Worked questions on a nanobody for a tail assembly chaperone

The most distinctive residue in this site is a glutamate: an acidic side chain on a helix, with an alanine beside it and a methionine and a leucine close by. A binder here has to satisfy a charge and cover a greasy surface at the same time. The target is the tail assembly chaperone from Proteiniclasticum, possibly one domain of it, and the binder is a nanobody. Structures and outcomes alike are computed: they are a prediction model's reasonable guesses, not measurements.

Target sequence: MAKVYDIVNRLKNEKPIIKLTEDRSFQVYTSKNSAILIKGIAEDKDIDEFKRIDMIIEAGLGKEALDLVNELELTIPELTIIVNAIMAAISDIELEEMEKLADEEVKKQRKK

Starting nanobody: EVQLVESGGGLVQAGGSLRLSCVASGITLDNYLMAWYRQPPGNERDWVATIYKGDTAYADSVKGRFTVSRDNAKNTLYLQMNSLEPEDTATYYCWDFYKDIWGQGTLVTVSS

This is the structural model for those sequences.
Amino acid sequence: MAKVYDIVNRLKNEKPIIKLTEDRSFQVYTSKNSAILIKGIAEDKDIDEFKRIDMIIEAGLGKEALDLVNELELTIPELTIIVNAIMAAISDIELEEMEKLADEEVKKQRKK
Amino acid sequence: EVQLVESGGGLVQAGGSLRLSCVASGITLDNYLMAWYRQPPGNERDWVATIYKGDTAYADSVKGRFTVSRDNAKNTLYLQMNSLEPEDTATYYCWDFYKDIWGQGTLVTVSS
């Protein structure tokens, strides 16, 4: 009799949610292919910074979320928080940890 | 319903060029986030390029050699591939991010 590894209860298929305002929240597209796309866009340094941010937000949260972000007239540091939240969600880590990783990458590039 | 049909693959010598096409139906490509992926033999699908509202992003391995573009009148996404190398050998797919729909793929083989 073949052994069965029953992992159904560990496959919750729960989508992360990013709350942009008190009453507006969006699910994050976290499939493997979406994560690959978003990480590829984030690493492409030849793209204008604002265009890269727009592409990541739409790829991570969808068109309606990007429209809302544009209406909010956020500062660059605030937009960076949203991008880091998307990156944290697709990597399944806490936002604070993602922010530490982003800071370490900046320091590493400066030392080179 | 959205359908994507890739074409333009084939056998080409290293250093050569090919242009791939992806004809979309059931969707207007204008304002849609679309991507090209490739799956090398025996490997997983990798991201190649993305287009969104005329903005583009590329994997490091194809920058300067590949160009993604779109013709909204023909509802067609293109991938112009120049200076092809044997490691570019793969089945190339276009991907509709919103519907999570792939085309059937078109095989590109680059010989030495």

Numbering runs sequentially along each chain. The glutamate is target Glu58, its neighbors are target Ala59 and Met55, and target Leu37 lies in the same patch. In the starting model, the binder's Tyr52 and Tyr98 both hydrogen-bond to target Glu58, while Leu33, Trp95 and Phe97 supply greasy contacts. Each question below changes the template, meaning the highest-ranked design so far; a variant that ranks higher becomes the new template.

Thr56 sits in CDR2 of the binder. What does the small mutation T56S do?
Prediction: the variant ranks higher and becomes the template. Thr56 only grazes target Ile47, and Ser56 makes similarly light contact with target Asp44, Ile47 and Met55. Serine is slightly smaller and keeps the hydroxyl, but such faint contacts do not really explain the gain.

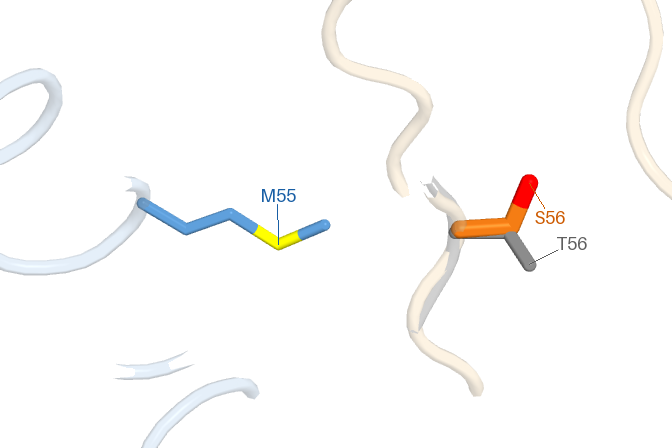
Close-up of T56S, with the old side chain in gray, the new one in orange and target Met55 in blue. In every panel, a dashed line is a polar contact in that particular model; the discussion ignores those that don't recur across predictions.

Three mutations now arrive together: A35M in CDR1, S56L in CDR2 and F97V in CDR3. How does the variant fare?
Prediction: it ranks far lower, and the template stays. The model finds no placement it trusts, so there are no new contacts to read. In the template, Phe97 packs against target Tyr29 and Ala59, and valine is smaller and not aromatic. That may contribute, but the three mutations cannot be separated.

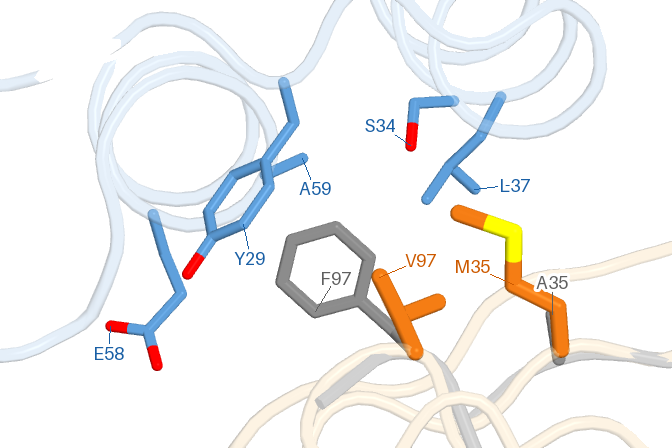
Close-up of F97V and A35M, laid onto the earlier design's pose, with target Tyr29, Ser34, Leu37, Glu58 and Ala59.

What if L33V in CDR1 is combined with K53R in CDR2 and F97L in CDR3?
Prediction: this variant also ranks far lower, so the template is kept. Again the model settles on no reliable pose. Leu33 had been packing on target Glu58 and Ala59, and Phe97 on target Tyr29 and Ala59, while Lys53 had no steady partner. Two greasy side chains shrink at once, a plausible but unproven cause.

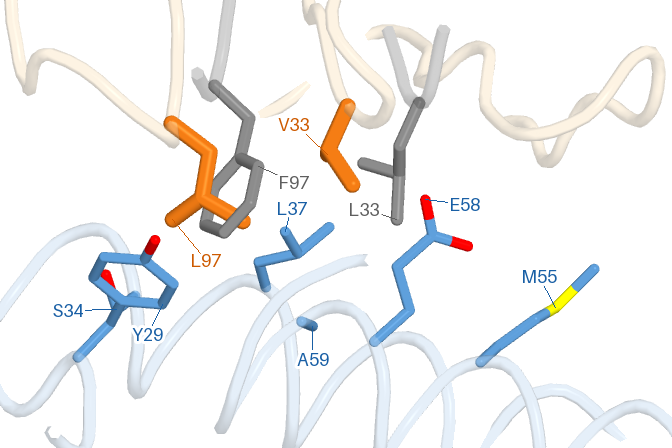
Close-up of F97L and L33V, with target Tyr29, Ser34, Leu37, Met55, Glu58 and Ala59.

Keep K53R and F97L, leave Leu33 alone, and add Y52I in CDR2. Does the answer change?
Prediction: the variant ranks higher, and all three mutations are carried forward. Ile52 still packs on target Met55 and Glu58 but gives up Tyr52's hydrogen bond to Glu58 and its contact with Leu66. Arg53 forms salt bridges with target Glu58 and Asp67, although it also lies near the like-charged target Lys63. Leu97 packs on target Tyr29, Ser34 and Leu37. Arginine's charge suits the two acids, but no single mutation can claim the gain.

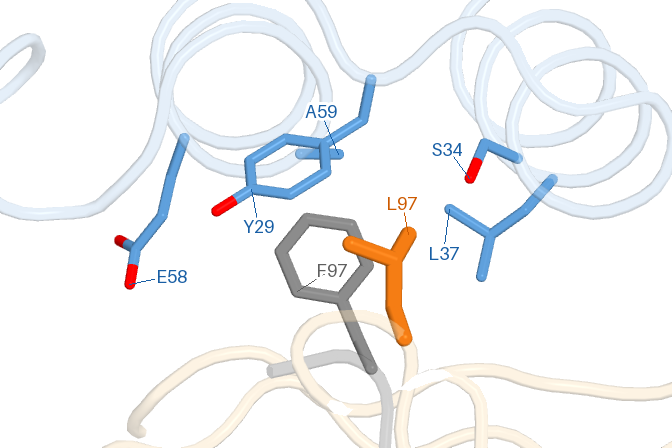
Close-up of F97L, with target Tyr29, Ser34, Leu37, Glu58 and Ala59.

Next come three CDR2 mutations: T50L, I52G and Y58M. What is the result?
Prediction: the variant ranks far lower and is dropped, with no dependable pose. In the template, Thr50 packs on target Leu37 and Ile41, Ile52 packs on target Met55 and Glu58, and the backbone of Tyr58 hydrogen-bonds to target Asp44. Glycine has no side chain to cover Met55, which may hurt, though the blame cannot be divided.

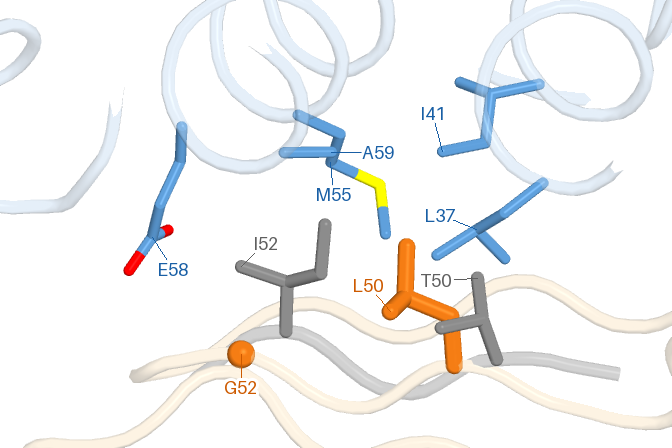
Close-up of T50L and I52G, with target Leu37, Ile41, Met55, Glu58 and Ala59.

Can Thr50 be tested alone, with the much larger T50W?
Prediction: yes, and the variant ranks far lower, leaving the template unchanged. The confident pose disappears, along with Thr50's packing on target Leu37 and Ile41. Tryptophan is probably too bulky for this spot.

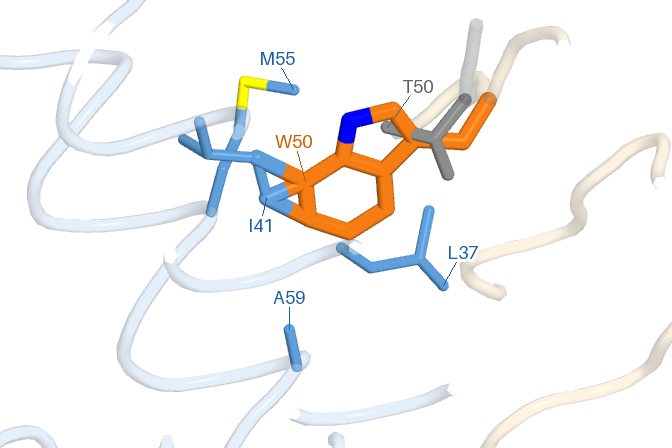
Close-up of T50W, with target Leu37, Ile41, Met55 and Ala59.

Now consider I52W and D55S in CDR2 together with Y98F in CDR3. Up or down?
Prediction: up. The variant ranks higher and becomes the template. Trp52 packs on target Asp54, Met55, Glu58 and Leu66 and hydrogen-bonds to Glu58. Ser55 loses Asp55's salt bridge with target Lys51, and Phe98 packs on target Tyr29 and Glu58 without Tyr98's hydrogen bond to the backbone of Glu58. The broad aromatic surface of Trp52 may outweigh the lost polar contacts, but the three mutations are not isolated.

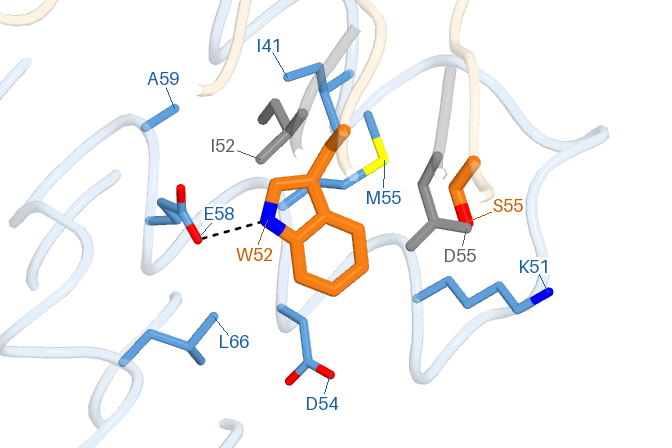
Close-up of I52W and D55S, with target Ile41, Lys51, Asp54, Met55, Glu58, Ala59 and Leu66.

Is any greasy side chain good enough at position 98 in CDR3? Try F98L.
Prediction: the variant ranks far lower, and Phe98 stays. Leu98 only brushes target Tyr29, and the packing on target Glu58 is gone. Leucine is greasy but lacks the flat aromatic ring, which is the likely difference.

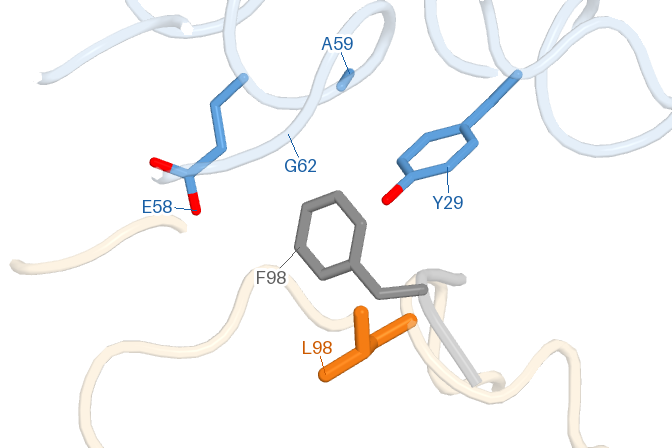
Close-up of F98L, with target Tyr29, Glu58, Ala59 and Gly62.

Back at position 50, would an aromatic side chain with a hydroxyl, T50Y, be tolerated?
Prediction: it ranks far lower, and the template stands. Thr50 now packs on target Met55, and with Tyr50 the model loses confidence in the whole pose. As with tryptophan, size is the probable problem.

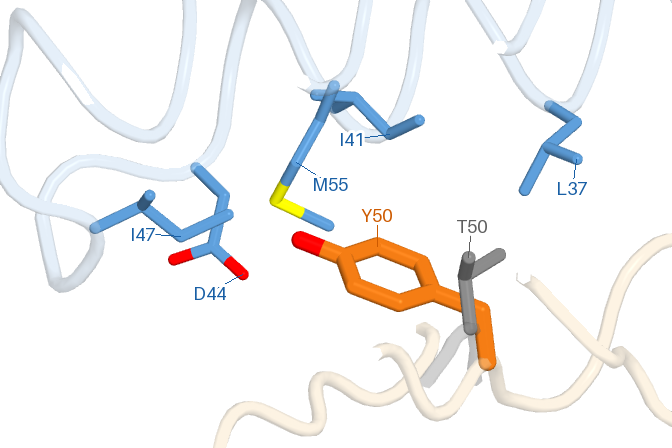
Close-up of T50Y, with target Leu37, Ile41, Asp44, Ile47 and Met55.

If larger side chains fail there, does a smaller one, T50A, do better?
Prediction: no, this variant also ranks far lower and is not kept. Ala50 hardly reaches target Leu37 and gives up the packing on target Met55. Nearby, Trp52 loses its packing on target Glu58, and Arg53 its salt bridge with the same residue. Alanine is probably too small to fill the space threonine occupies.

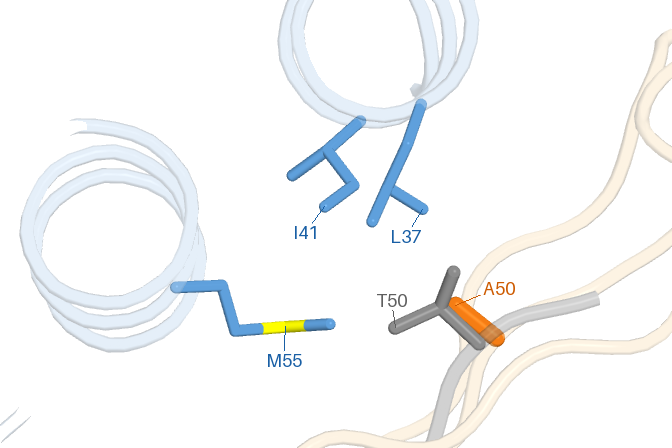
Close-up of T50A, with target Leu37, Ile41 and Met55.

What follows from S56Y in CDR2 with W95E and F98I in CDR3?
Prediction: the variant ranks far lower and goes no further. Glu95 hydrogen-bonds to target Asn33 but loses Trp95's packing on target Ser34 and Leu37. Ile98 keeps target Tyr29 but not Glu58, and Tyr56 barely meets Ile47. Replacing a large aromatic with a charged side chain beside Leu37 looks costly, though the mutations were not tried separately.

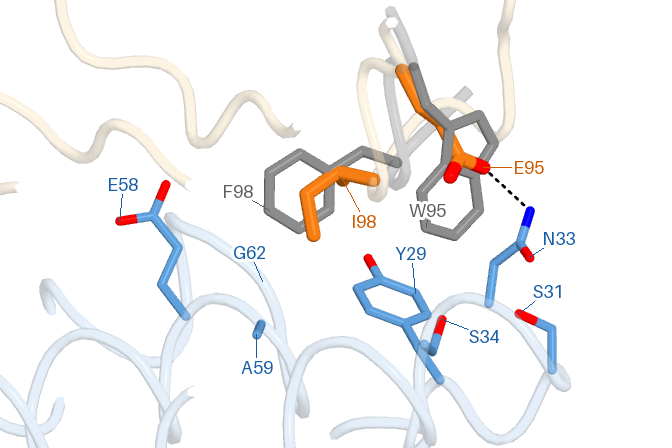
Close-up of F98I and W95E, with target Tyr29, Ser31, Asn33, Ser34, Glu58, Ala59 and Gly62.

Ala57 in CDR2 is small and greasy. Does enlarging it with A57L help?
Prediction: the variant ranks far lower, and Ala57 remains. Ala57 packs on target Asp44 and Ile47, whereas the model offers no trustworthy pose for Leu57. The added bulk probably does not fit.

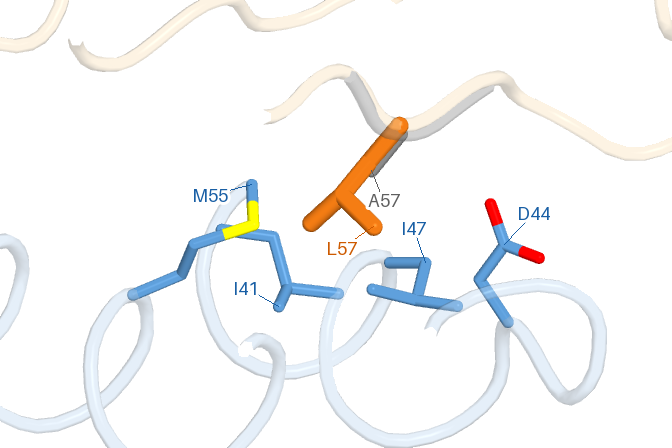
Close-up of A57L, laid onto the earlier design's pose, with target Ile41, Asp44, Ile47 and Met55.

F98Y restores a hydroxyl to the ring at position 98. What does that one mutation do?
Prediction: it ranks far lower, so phenylalanine is retained. Tyr98 still packs on target Tyr29 and even hydrogen-bonds to target Glu58, while the binder's Tyr37 loses its packing on target Asn33. The extra polarity may be unwelcome here, but the contacts alone do not account for so large a drop.

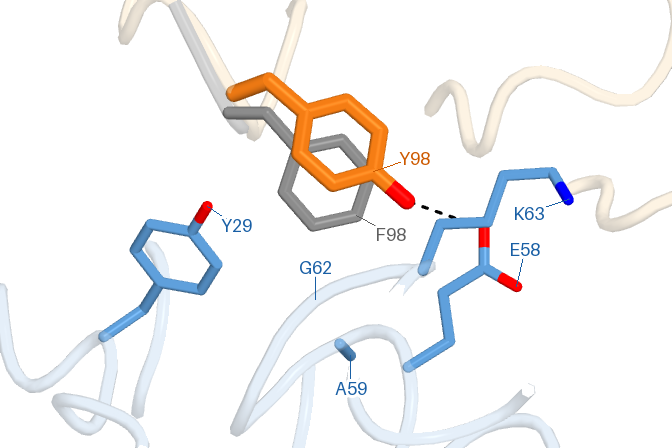
Close-up of F98Y, with target Tyr29, Glu58, Ala59, Gly62 and Lys63.

Does position 53 in CDR2 need arginine, or only a positive charge? Test R53K.
Prediction: the variant ranks lower, and Arg53 is kept. Arg53 has a salt bridge with target Glu58, whereas Lys53 only grazes that residue. The charge is the same, so arginine's larger side chain probably meets the glutamate better.

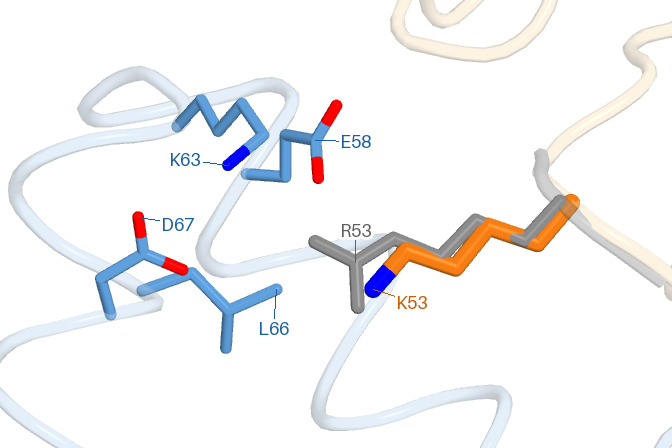
Close-up of R53K, with target Glu58, Lys63, Leu66 and Asp67.

Would a polar side chain in CDR1, L33N, serve target Glu58 better than leucine?
Prediction: the variant ranks far lower, and the template does not change. Asn33 does hydrogen-bond to target Glu58, but Leu33's packing on target Ala59 disappears. A polar side chain is probably a poor match for the alanine.

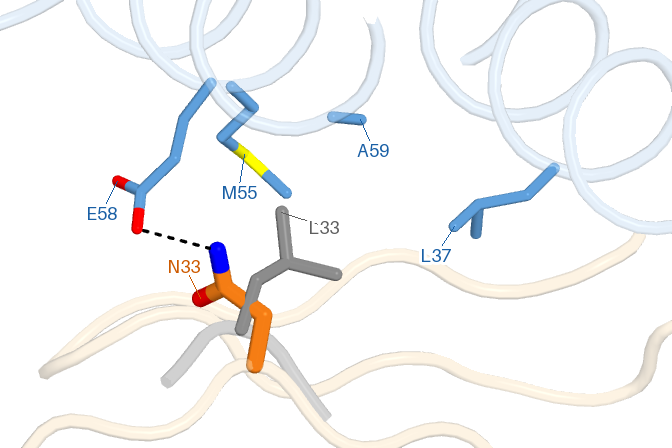
Close-up of L33N, with target Leu37, Met55, Glu58 and Ala59.

A57P in CDR2 now joins L97I and F98S in CDR3. Where does this variant land?
Prediction: it ranks lower and is set aside. Pro57 packs on target Asp44 and Met55 but not Ile47, and Ile97 packs on target Tyr29 and Leu37. Ser98 scarcely touches Tyr29, and Arg53's salt bridge with target Glu58 is lost. Serine is small and polar where a ring had been, a likely cost, though the shares remain unknown.

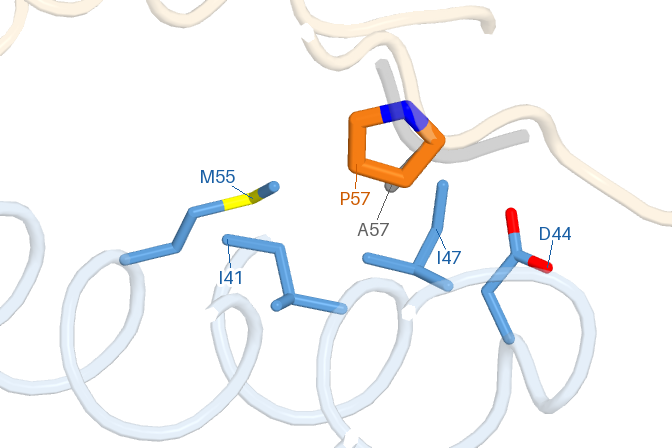
Close-up of A57P, with target Ile41, Asp44, Ile47 and Met55.

L33V appeared earlier in a group. What does it do alone?
Prediction: it ranks far lower, and Leu33 stays. Val33 just grazes target Glu58 and loses the packing on target Ala59. Valine is greasy but smaller, so it probably covers too little.

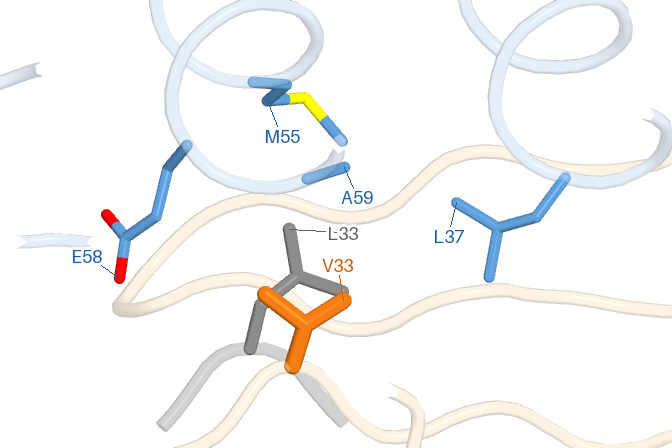
Close-up of L33V, with target Leu37, Met55, Glu58 and Ala59.

At the end of CDR2, Tyr58 can become a lysine through Y58K. Does it matter?
Prediction: yes, the variant ranks higher and becomes the template. The hydrogen bond from the residue's backbone to target Asp44 is the same before and after. What changes is the side chain, and a positive charge near the acidic Asp44 may be favorable, although no new salt bridge appears.

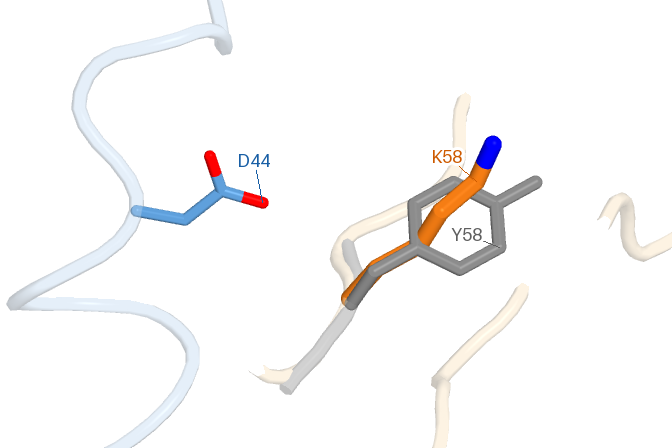
Close-up of Y58K, with target Asp44.

What if S55D, K58Y and F98Y bring back three of the original side chains together?
Prediction: the variant ranks far lower, and the template holds. Asp55 regains a salt bridge with target Lys51, Tyr58 keeps the backbone hydrogen bond to target Asp44, and Tyr98 hydrogen-bonds to target Glu58 and to the backbone of target Lys63. The added polar contacts do not explain the fall. F98Y also ranks far lower alone, but the other two shares are unresolved.

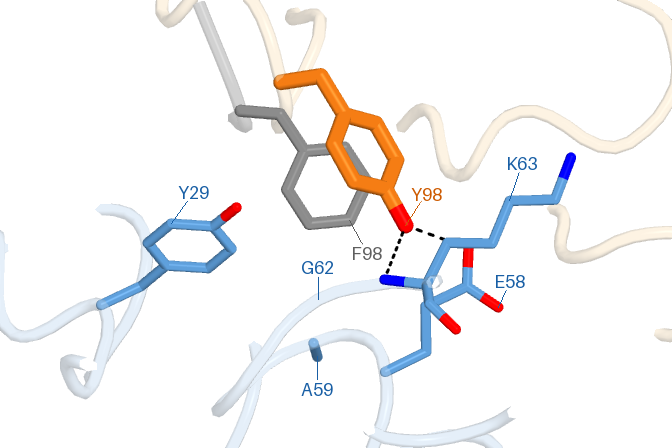
Close-up of F98Y, with target Tyr29, Glu58, Ala59, Gly62 and Lys63.

The best design overall is therefore the template created by Y58K, which is predicted to rank far higher than the starting nanobody.

Final nanobody: EVQLVESGGGLVQAGGSLRLSCVASGITLDNYLMAWYRQPPGNERDWVATIWRGSSAKADSVKGRFTVSRDNAKNTLYLQMNSLEPEDTATYYCWDLFKDIWGQGTLVTVSS

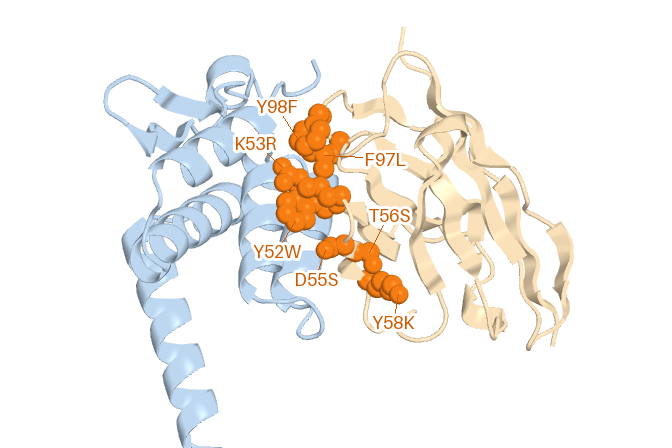
The whole final complex, with the target in pale blue, the binder in pale orange and the side chains that differ from the start as orange spheres.

What does this target want from a binder? The predictions favor a greasy, well-filled center with charges placed around it. Position 33 wants leucine, since both valine and asparagine rank far lower alone. Position 50 wants threonine: alanine, tyrosine and tryptophan all fail singly. Position 98 wants phenylalanine, because leucine and tyrosine each rank far lower alone, so neither greasiness nor an extra hydrogen bond is enough.

Position 57 favors a small alanine, and leucine should be avoided. Position 53 favors arginine over lysine, though its salt bridge with target Glu58 is absent from the final model. Lysine at 58 is favored over tyrosine, near acidic Asp44. Serine at 56 ranks above threonine.

Other lessons are less certain because mutations came together. Trp52, Ser55 and Leu97 all entered in successful groups, and Trp95 covers target Leu37 in the final model, but none was isolated. The framework also contributes in the model: Glu44 pairs with target Lys32, and the binder's Lys63 with target Asp44 and Asp46. Above all, the predictions advise against trading greasy packing near target Ala59 for a new polar contact with Glu58.